The starting design is an 81-residue helical minibinder that lays two long helices against a bacterial transcriptional regulator of the Rrf2 family.

Target sequence: MIRLSTKGRYGTRLMLELALQYGKGPVLLKDIAKRQEISEGYLEHLLPLLKAAGLINSSRGAHGGYTLAKTPFKITLKEIVQTLEGSLSPVECVDAPAVCQRVRSCVTRDIWKKLGEKISETLTSVTLKDMVEMQKKKGETSPIYNI

Starting design: QEFEDFFEDFDDDFFEEFFGKKMKELLKEIKKLLYQMEKYLKRKGDEGLFEEFKKVFKQVIKQLKYWFEFFIEIFKIEKKK

The predicted pose of the binder on its target:
Amino acid sequence: MIRLSTKGRYGTRLMLELALQYGKGPVLLKDIAKRQEISEGYLEHLLPLLKAAGLINSSRGAHGGYTLAKTPFKITLKEIVQTLEGSLSPVECVDAPAVCQRVRSCVTRDIWKKLGEKISETLTSVTLKDMVEMQKKKGETSPIYNI
Amino acid sequence: QEFEDFFEDFDDDFFEEFFGKKMKELLKEIKKLLYQMEKYLKRKGDEGLFEEFKKVFKQVIKQLKYWFEFFIEIFKIEKKK
């Protein structure tokens, strides 16, 4: 079922920070935590999920840290959200055929499937590069009070 | 009704950039799907199925509203009114 939680929100901000620093070498966990105002402990829960999904890399040593595994324009918002929140479907029966076996020809299921596809298309159309550009434009030209 | 009130909250162009245009397109597609389902269920006369559809749709709309509020936060977009 489609959902947005703290995991998805903070994980997206983590990915955005790595994208803002893209090309400047690995980013330390504590620097991500400081800039995004997220605890290091919480970030430690998110990083394994993102690494297993192939979205970030880690490196060790004195110059270690985290980097994007792909360029920002190749990482979509869909990939981030799906990794952190799971299914993008509006209802369980779209993702779980066993649930739908009781209603094989349900027109309601078909509509929910189409909605899920449109949500997925919309999230696929937004890259980390697009998000970086949006944030930089707002920060540079129109200072907005942040909460 | 409830569906129209939700879409009124997002009819304003407080999303100015590329991202706001994609959300508007998504909202238009949602309205289109709702209309198609409403016509279908009215023809079938199945009020129980229509009520189940409305319950699920309200939950989906609630989650989409959380998504839009998140995008306002992350992109530092000033809210109107």

One binder helix, including F18 through Y40, follows the target from M134 back to V107. The other, including F53 through F75, covers the target's W112, its N-terminal residues and a patch around L16, L77 and M131. All structures here are computed, and every verdict on binding comes from a prediction of the interface rather than a measurement. Each round edits the parent sequence, meaning the best design so far.

Q: Binder L33 touches target I111, K114 and L115, while V56 touches target V91 and W112. What do L33F and V56A do?

A: They are predicted to diminish binding, so the parent sequence stays. The pose shifts, F33 keeps only I111, and A56 has no steady partner. Alanine may be too short here, though the two effects are not separated.

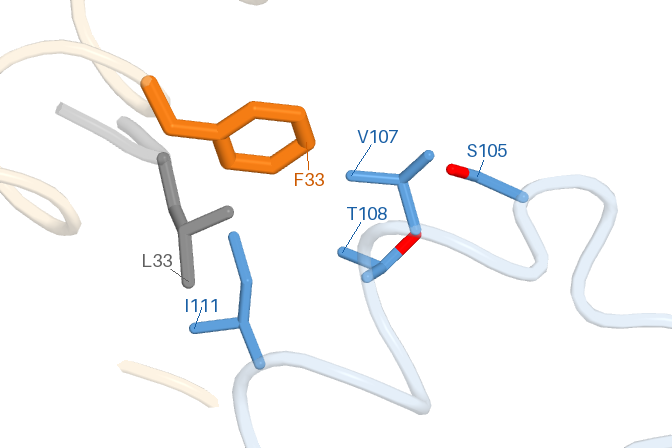
L33F near target T108 and I111, with the old binder laid onto the new pose, the old side chain gray, the new one orange and target residues blue. Only one of the repeated predictions is pictured each time, with dashes for its possible hydrogen bonds; the discussion ignores those that don't recur across predictions.

Q: Binder E16 has no steady target contact, and Q59 meets target M1. How do E16D and Q59G fare?

A: Predicted binding is about the same, and neither edit is kept. D16 stays off the target and G59 gives up M1, suggesting that this contact at the chain's tip matters little.

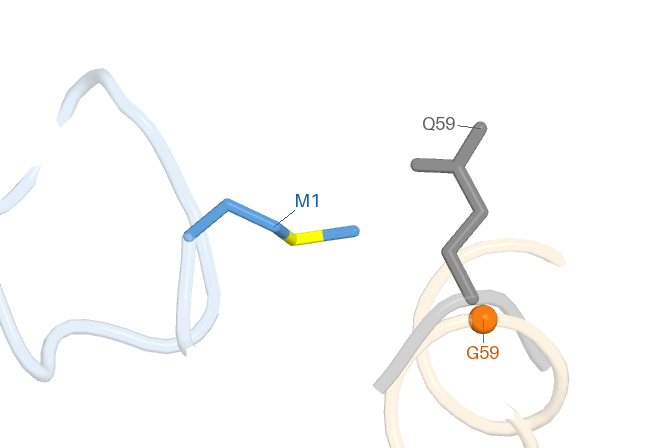
Q59G beside target M1.

Q: Binder E17 grazes target K137, F18 rests on target V126, D130 and M134, and L33 on target I111, K114 and L115. What about E17S, F18V and L33F?

A: The prediction is about level, and the parent sequence stands. V18 loses its contacts, but S17 reaches M134, and F33 meets target I111, W112 and L115. Gains may offset losses.

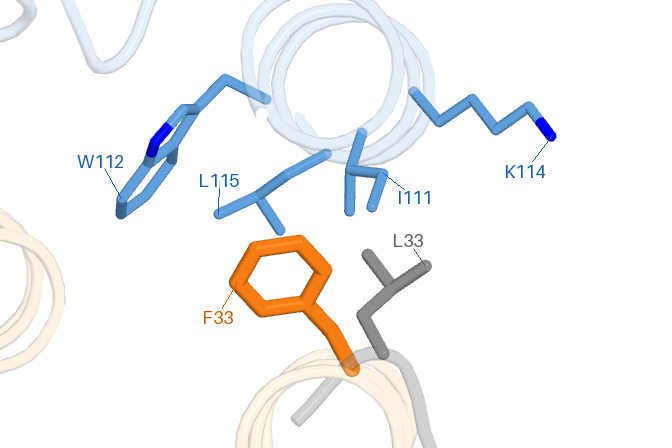
L33F among target I111, W112, K114 and L115.

Q: Binder V60 touches target P90, and F70 lies against target L4, R9 and T12. What follows from V60L and F70L?

A: The variant is a poorer predicted binder. The model cannot place it reliably, so there are no trustworthy contacts to explain the result.

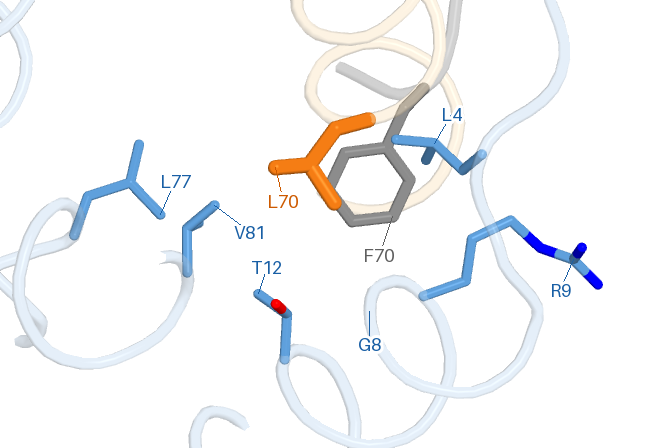
F70L with target L4, R9, T12 and their neighbours.

Q: Binder L26 meets target K118 and I119, I30 meets target L115, and I77 brushes target K138. What happens with L26Q, I30K and I77M?

A: Predicted binding hardly changes, and the edits are dropped. The binder sits differently, with Q26 grazing target I111 and K114, K30 against target V107 and I111, and M77 free. This says little about polar residues in the original pose.

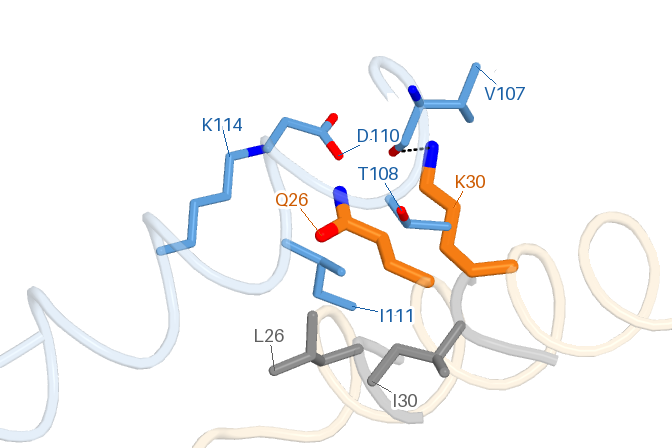
L26Q and I30K near target V107, I111 and K114, with the old binder laid onto the new pose.

Q: Binder E29 leans on target K118, and F53 on target W112. What do E29D and F53V bring?

A: Predicted binding is far stronger, and this becomes the parent sequence. Both shorter residues keep their partners, while binder V56 gains target P90 and binder F57 gains target I111 and L115. Less bulk beside W112 may let the helix settle closer, although D29 could also contribute.

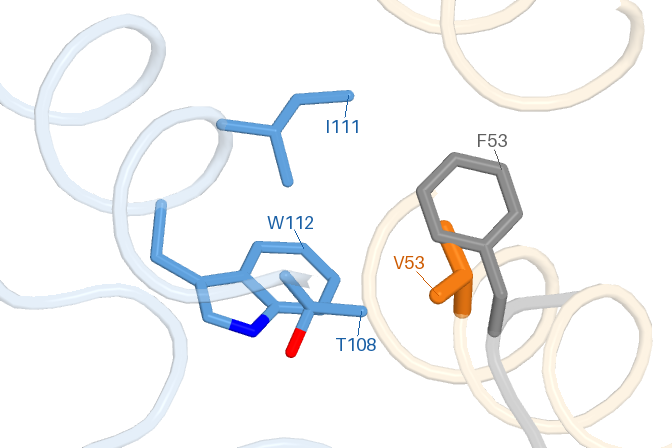
F53V beside target T108, I111 and W112.

Q: Binder L33 contacts target I111, K114 and L115, and F57 contacts target I111, W112 and L115. How do L33F and F57R turn out?

A: They come out far behind in the prediction. In a shifted pose, F33 meets target D110, I111 and K114, while R57 holds nothing steadily. Since L33F appears in an earlier neutral round, the likelier cause is a charge facing a hydrophobic patch.

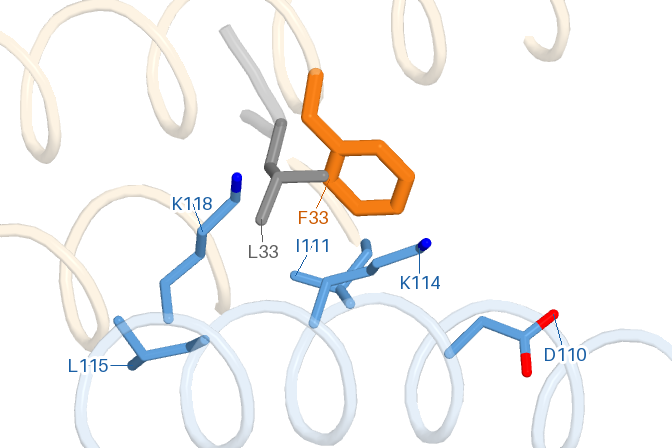
L33F near target D110, I111 and K114.

Q: Binder L26 touches target K118, I119 and T122, L41 has no steady partner, and F70 touches target L4, R9, T12 and R13. What of L26H, L41I and F70Y?

A: The variant is far less likely to bind, by the model. The pose shifts, H26 moves to target E121 and T122, and I41 stays free. Y70 hydrogen-bonds to the R9 backbone but loses R13. Added polarity at either interface site may disturb the fit.

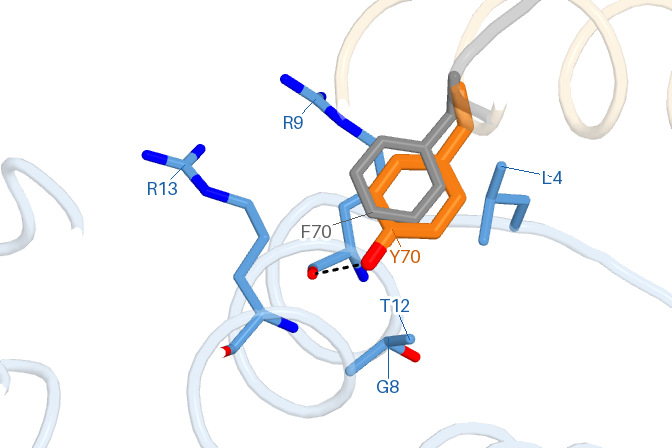
F70Y among target L4, R9, T12 and R13.

Q: Binder F57 sits against target I111, W112 and L115, and L64 against target I2. What is the effect of F57W and L64M?

A: Predicted binding is much weaker. W57 only skims W112, M64 leaves the target, and binder W67 loses its hydrogen bond to the backbone of target R3. Both replacements are hydrophobic, so shape is the probable problem.

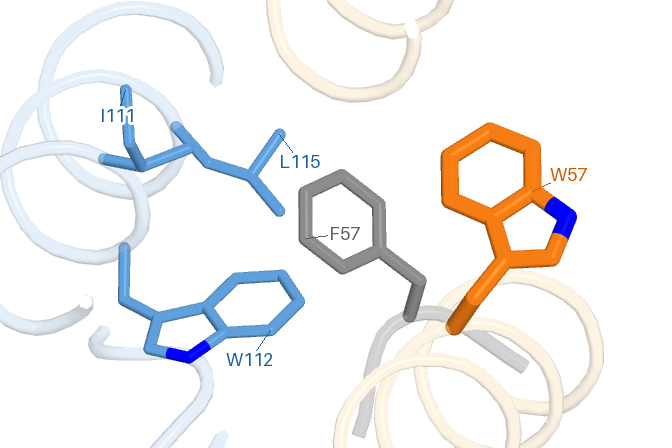
F57W beside target I111, W112 and L115.

Q: Binder L26 meets target K118, I119 and T122. Binder Q63 lies along target M1, I2 and R3 and hydrogen-bonds to the L4 backbone. What do L26E and Q63E do?

A: They are predicted to diminish binding greatly. The pose shifts, and E26 forms a salt bridge with K118 but loses its other partners, while E63 keeps only R3. The ion pair apparently cannot replace the lost packing and backbone bond.

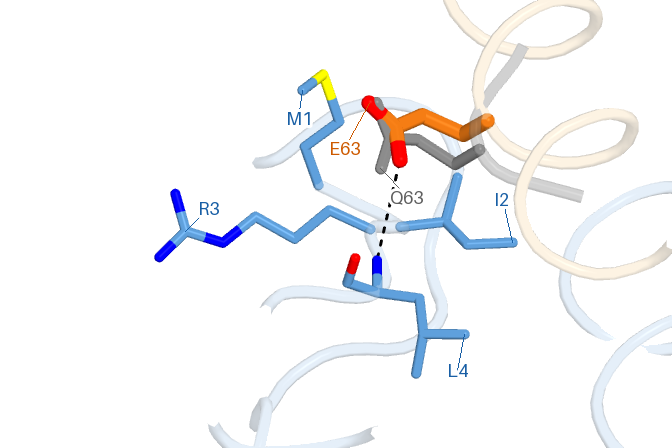
Q63E beside target M1, I2, R3 and L4.

Q: Binder F19 rests on target V126 and M134, while D46 sits in a loop without steady target contact. How do F19K and D46E compare?

A: They come out behind in the prediction. The binder shifts, K19 merely brushes target Y145, and E46 remains free. Lysine probably suits the nonpolar valine and methionine less than phenylalanine does.

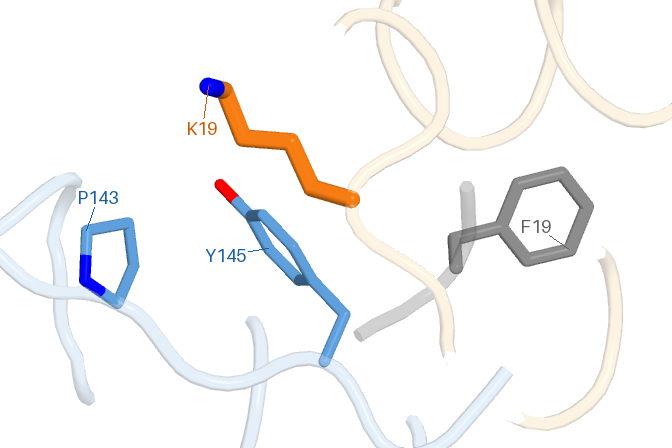
F19K near target P143 and Y145, with the old binder laid onto the new pose.

Q: Binder V56 touches target P90, V91 and W112, and F57 touches target I111, W112 and L115. Binder W67 spans target I2, R3, L4, G8 and V81, hydrogen-bonding to the I2 and R3 backbone. What about V56A, F57R and W67L?

A: This is a far poorer predicted binder. A56 retains only W112, R57 scarcely reaches it, and L67 retains only L4. Leucine lacks tryptophan's broad ring and NH donor, but any of the three edits could contribute.

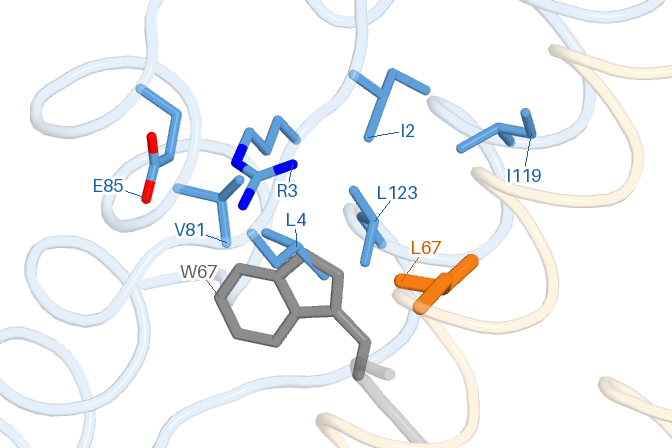
W67L with target I2, R3, L4 and V81.

Q: Binder L26 contacts target K118, I119 and T122, and Q63 holds target M1 through L4. Where do L26H and Q63V lead?

A: Predicted binding is far weaker. In a shifted pose, H26 loses I119 and V63 keeps just I2 and R3. Valine's side chain cannot hydrogen-bond to L4, and histidine may fit leucine's site poorly.

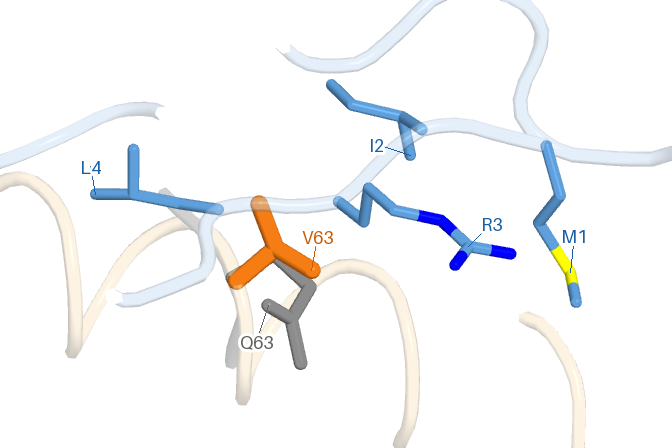
Q63V beside target M1, I2, R3 and L4.

Q: Binder F19 meets target V126 and M134, L26 meets target K118, I119 and T122, and Y66 meets target L4. What comes of F19V, L26T and Y66F?

A: By the model, the variant is much less likely to bind. F66 keeps L4, but V19 keeps only M134 and T26 only T122, now with a hydrogen bond. The smaller side chains at 19 and 26 probably cover too little surface.

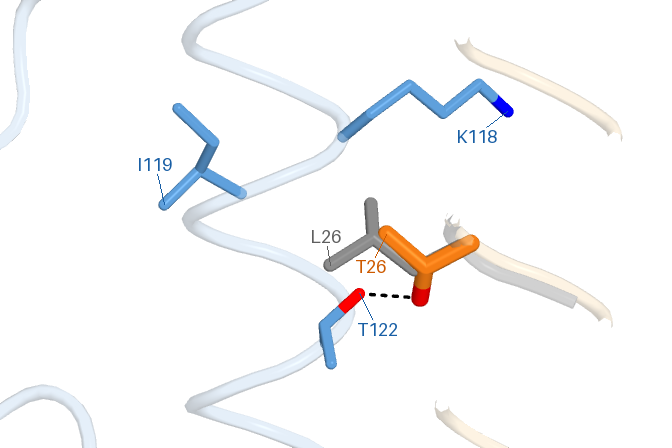
L26T near target K118, I119 and T122.

Q: Binder V53 touches target W112, Q59 touches target M1, and Q63 engages target M1 through L4. How do V53T, Q59E and Q63I fare?

A: They fall far behind in the prediction. T53 still meets W112, E59 loses M1, and I63 keeps I2 and R3 without the L4 hydrogen bond. That bond also disappears with Q63E and Q63V, suggesting a shared cause, though none of these edits is made alone.

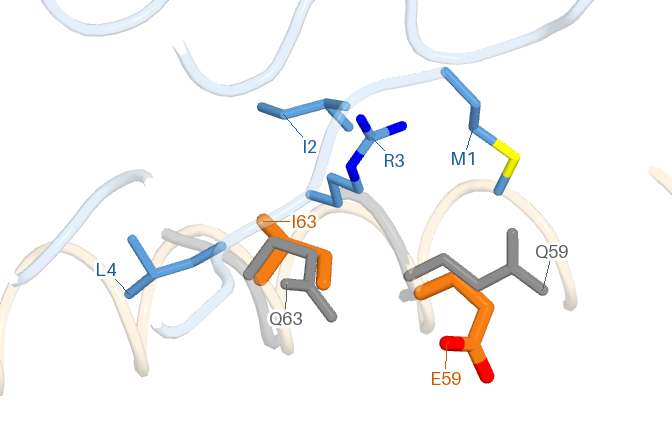
Q63I and Q59E beside target M1, I2, R3 and L4.

Q: Binder F18 lies on target V126 and D130, I30 on target L115, and F75 on target M131, M134 and Q135. What do F18V, I30M and F75L do?

A: They are predicted to boost binding, and all three enter the parent sequence. V18 meets M134, M30 keeps L115, and L75 keeps both methionines. Binder F19, L64 and W67 gain target M131, I119 and E85, respectively. Removing two rings may give neighbours room to settle, but no single edit can be credited.

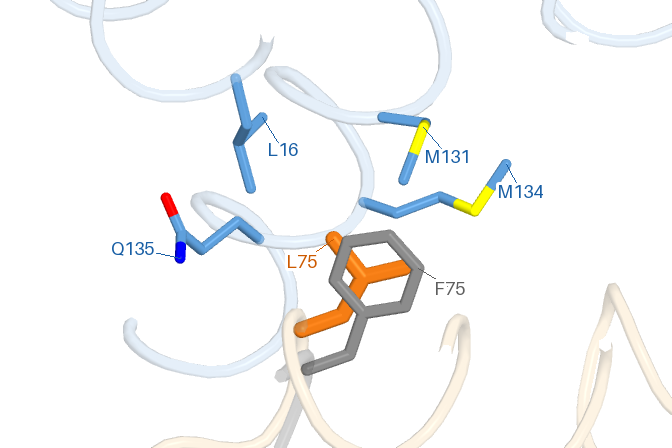
F75L among target L16, M131, M134 and Q135.

Q: Binder M37 touches target I111, and Y40 touches target V107. Binder W67 spans target I2, R3, L4, G8, V81 and E85, with a hydrogen bond to the R3 backbone. What follows from M37F, Y40W and W67Y?

A: Predicted binding is weaker. F37 adds target T108 and W40 keeps V107, while Y67 preserves the hydrogen bond but loses G8 and E85. The smaller ring may fill this site less well, though the added bulk at 37 and 40 could also matter.

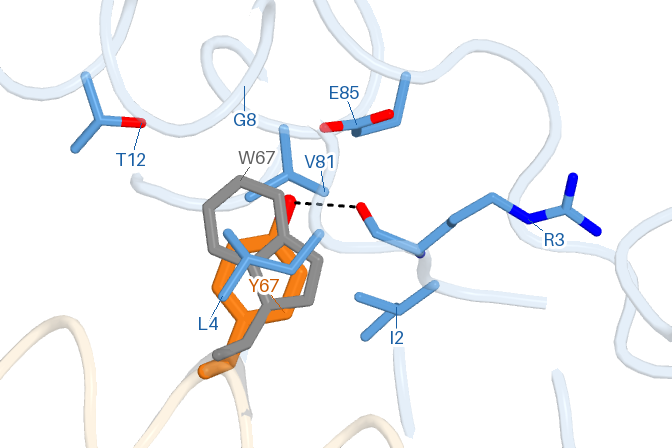
W67Y with target I2, R3, L4, G8, V81 and E85.

Q: Binder L26 meets target K118, I119 and T122, L33 meets target I111, K114 and L115, and E73 has no steady partner. What about L26W, L33M and E73T?

A: The result is a much poorer predicted binder. W26 keeps all three partners and adds hydrogen bonds to T122 and the K118 backbone, M33 loses I111, and T73 stays free. Binder F19 loses target L77 and M131, so the large ring may fit locally at a cost farther along the helix.

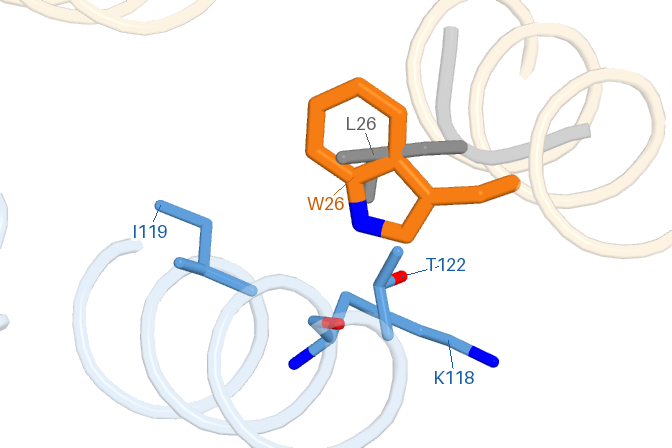
L26W beside target K118, I119 and T122.

Q: Binder E52 grazes target V103, L75 touches target M131 and M134, and K76 has no steady contact. How do E52D, L75V and K76L turn out?

A: Predicted binding is essentially unchanged, so the parent sequence stays. D52 is free, V75 keeps both methionines, and L76 reaches target K138. Position 75 seems to tolerate a smaller hydrophobic residue.

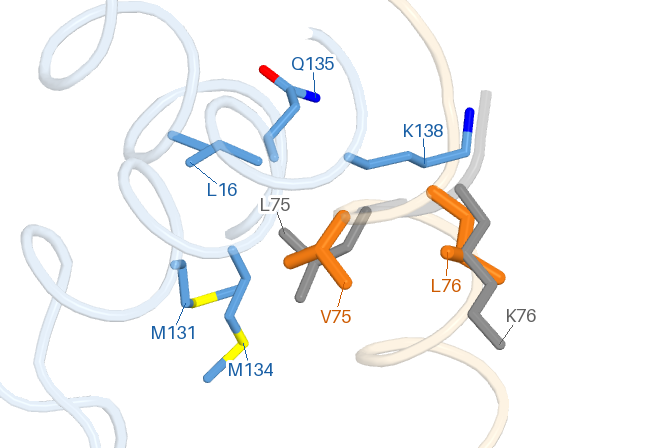
L75V and K76L near target M131, M134 and K138.

The best design overall carries F18V, E29D, I30M, F53V and F75L, and is a far better predicted binder than the start.

Final design: QEFEDFFEDFDDDFFEEVFGKKMKELLKDMKKLLYQMEKYLKRKGDEGLFEEVKKVFKQVIKQLKYWFEFFIEILKIEKKK

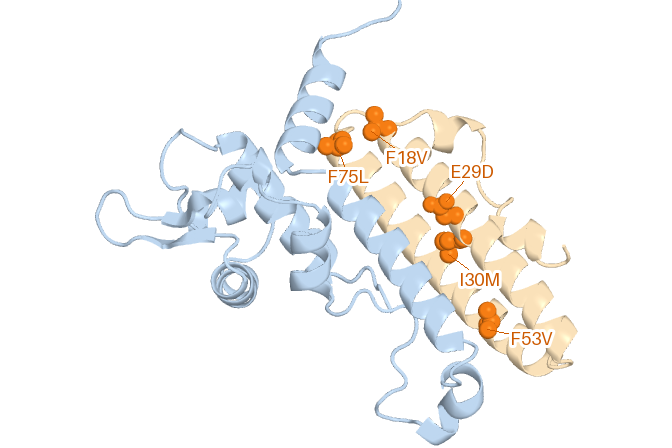
The whole final complex, with the target pale blue, the binder pale orange and side chains that differ from the start as orange spheres.

Against this target, the predictions favor a closely fitted hydrophobic face with a few precise polar contacts. Along the target helix from I111 to T122, they favor binder L26, M30, L33 and F57, with compact V53 and V56 beside target W112 and binder D29 forming a salt bridge with target K118. At the target's N-terminus, they favor the amide of binder Q63 and the indole of W67, both hydrogen-bonding to backbone, with F70 alongside. Near target M131 and M134, they favor binder F19 and accept smaller hydrophobic residues at 18 and 75.

Because the edits come in groups, these preferences are inferences. The predictions argue against charge at binder positions 19 and 57, larger rings at 26 and 57, and replacing Q63 or W67. Polar residues at 26 accompany weaker predicted binding except when the binder adopts a different pose. Above all, a new hydrogen bond or salt bridge is no reason to expect stronger binding when the surrounding hydrophobic fit is lost.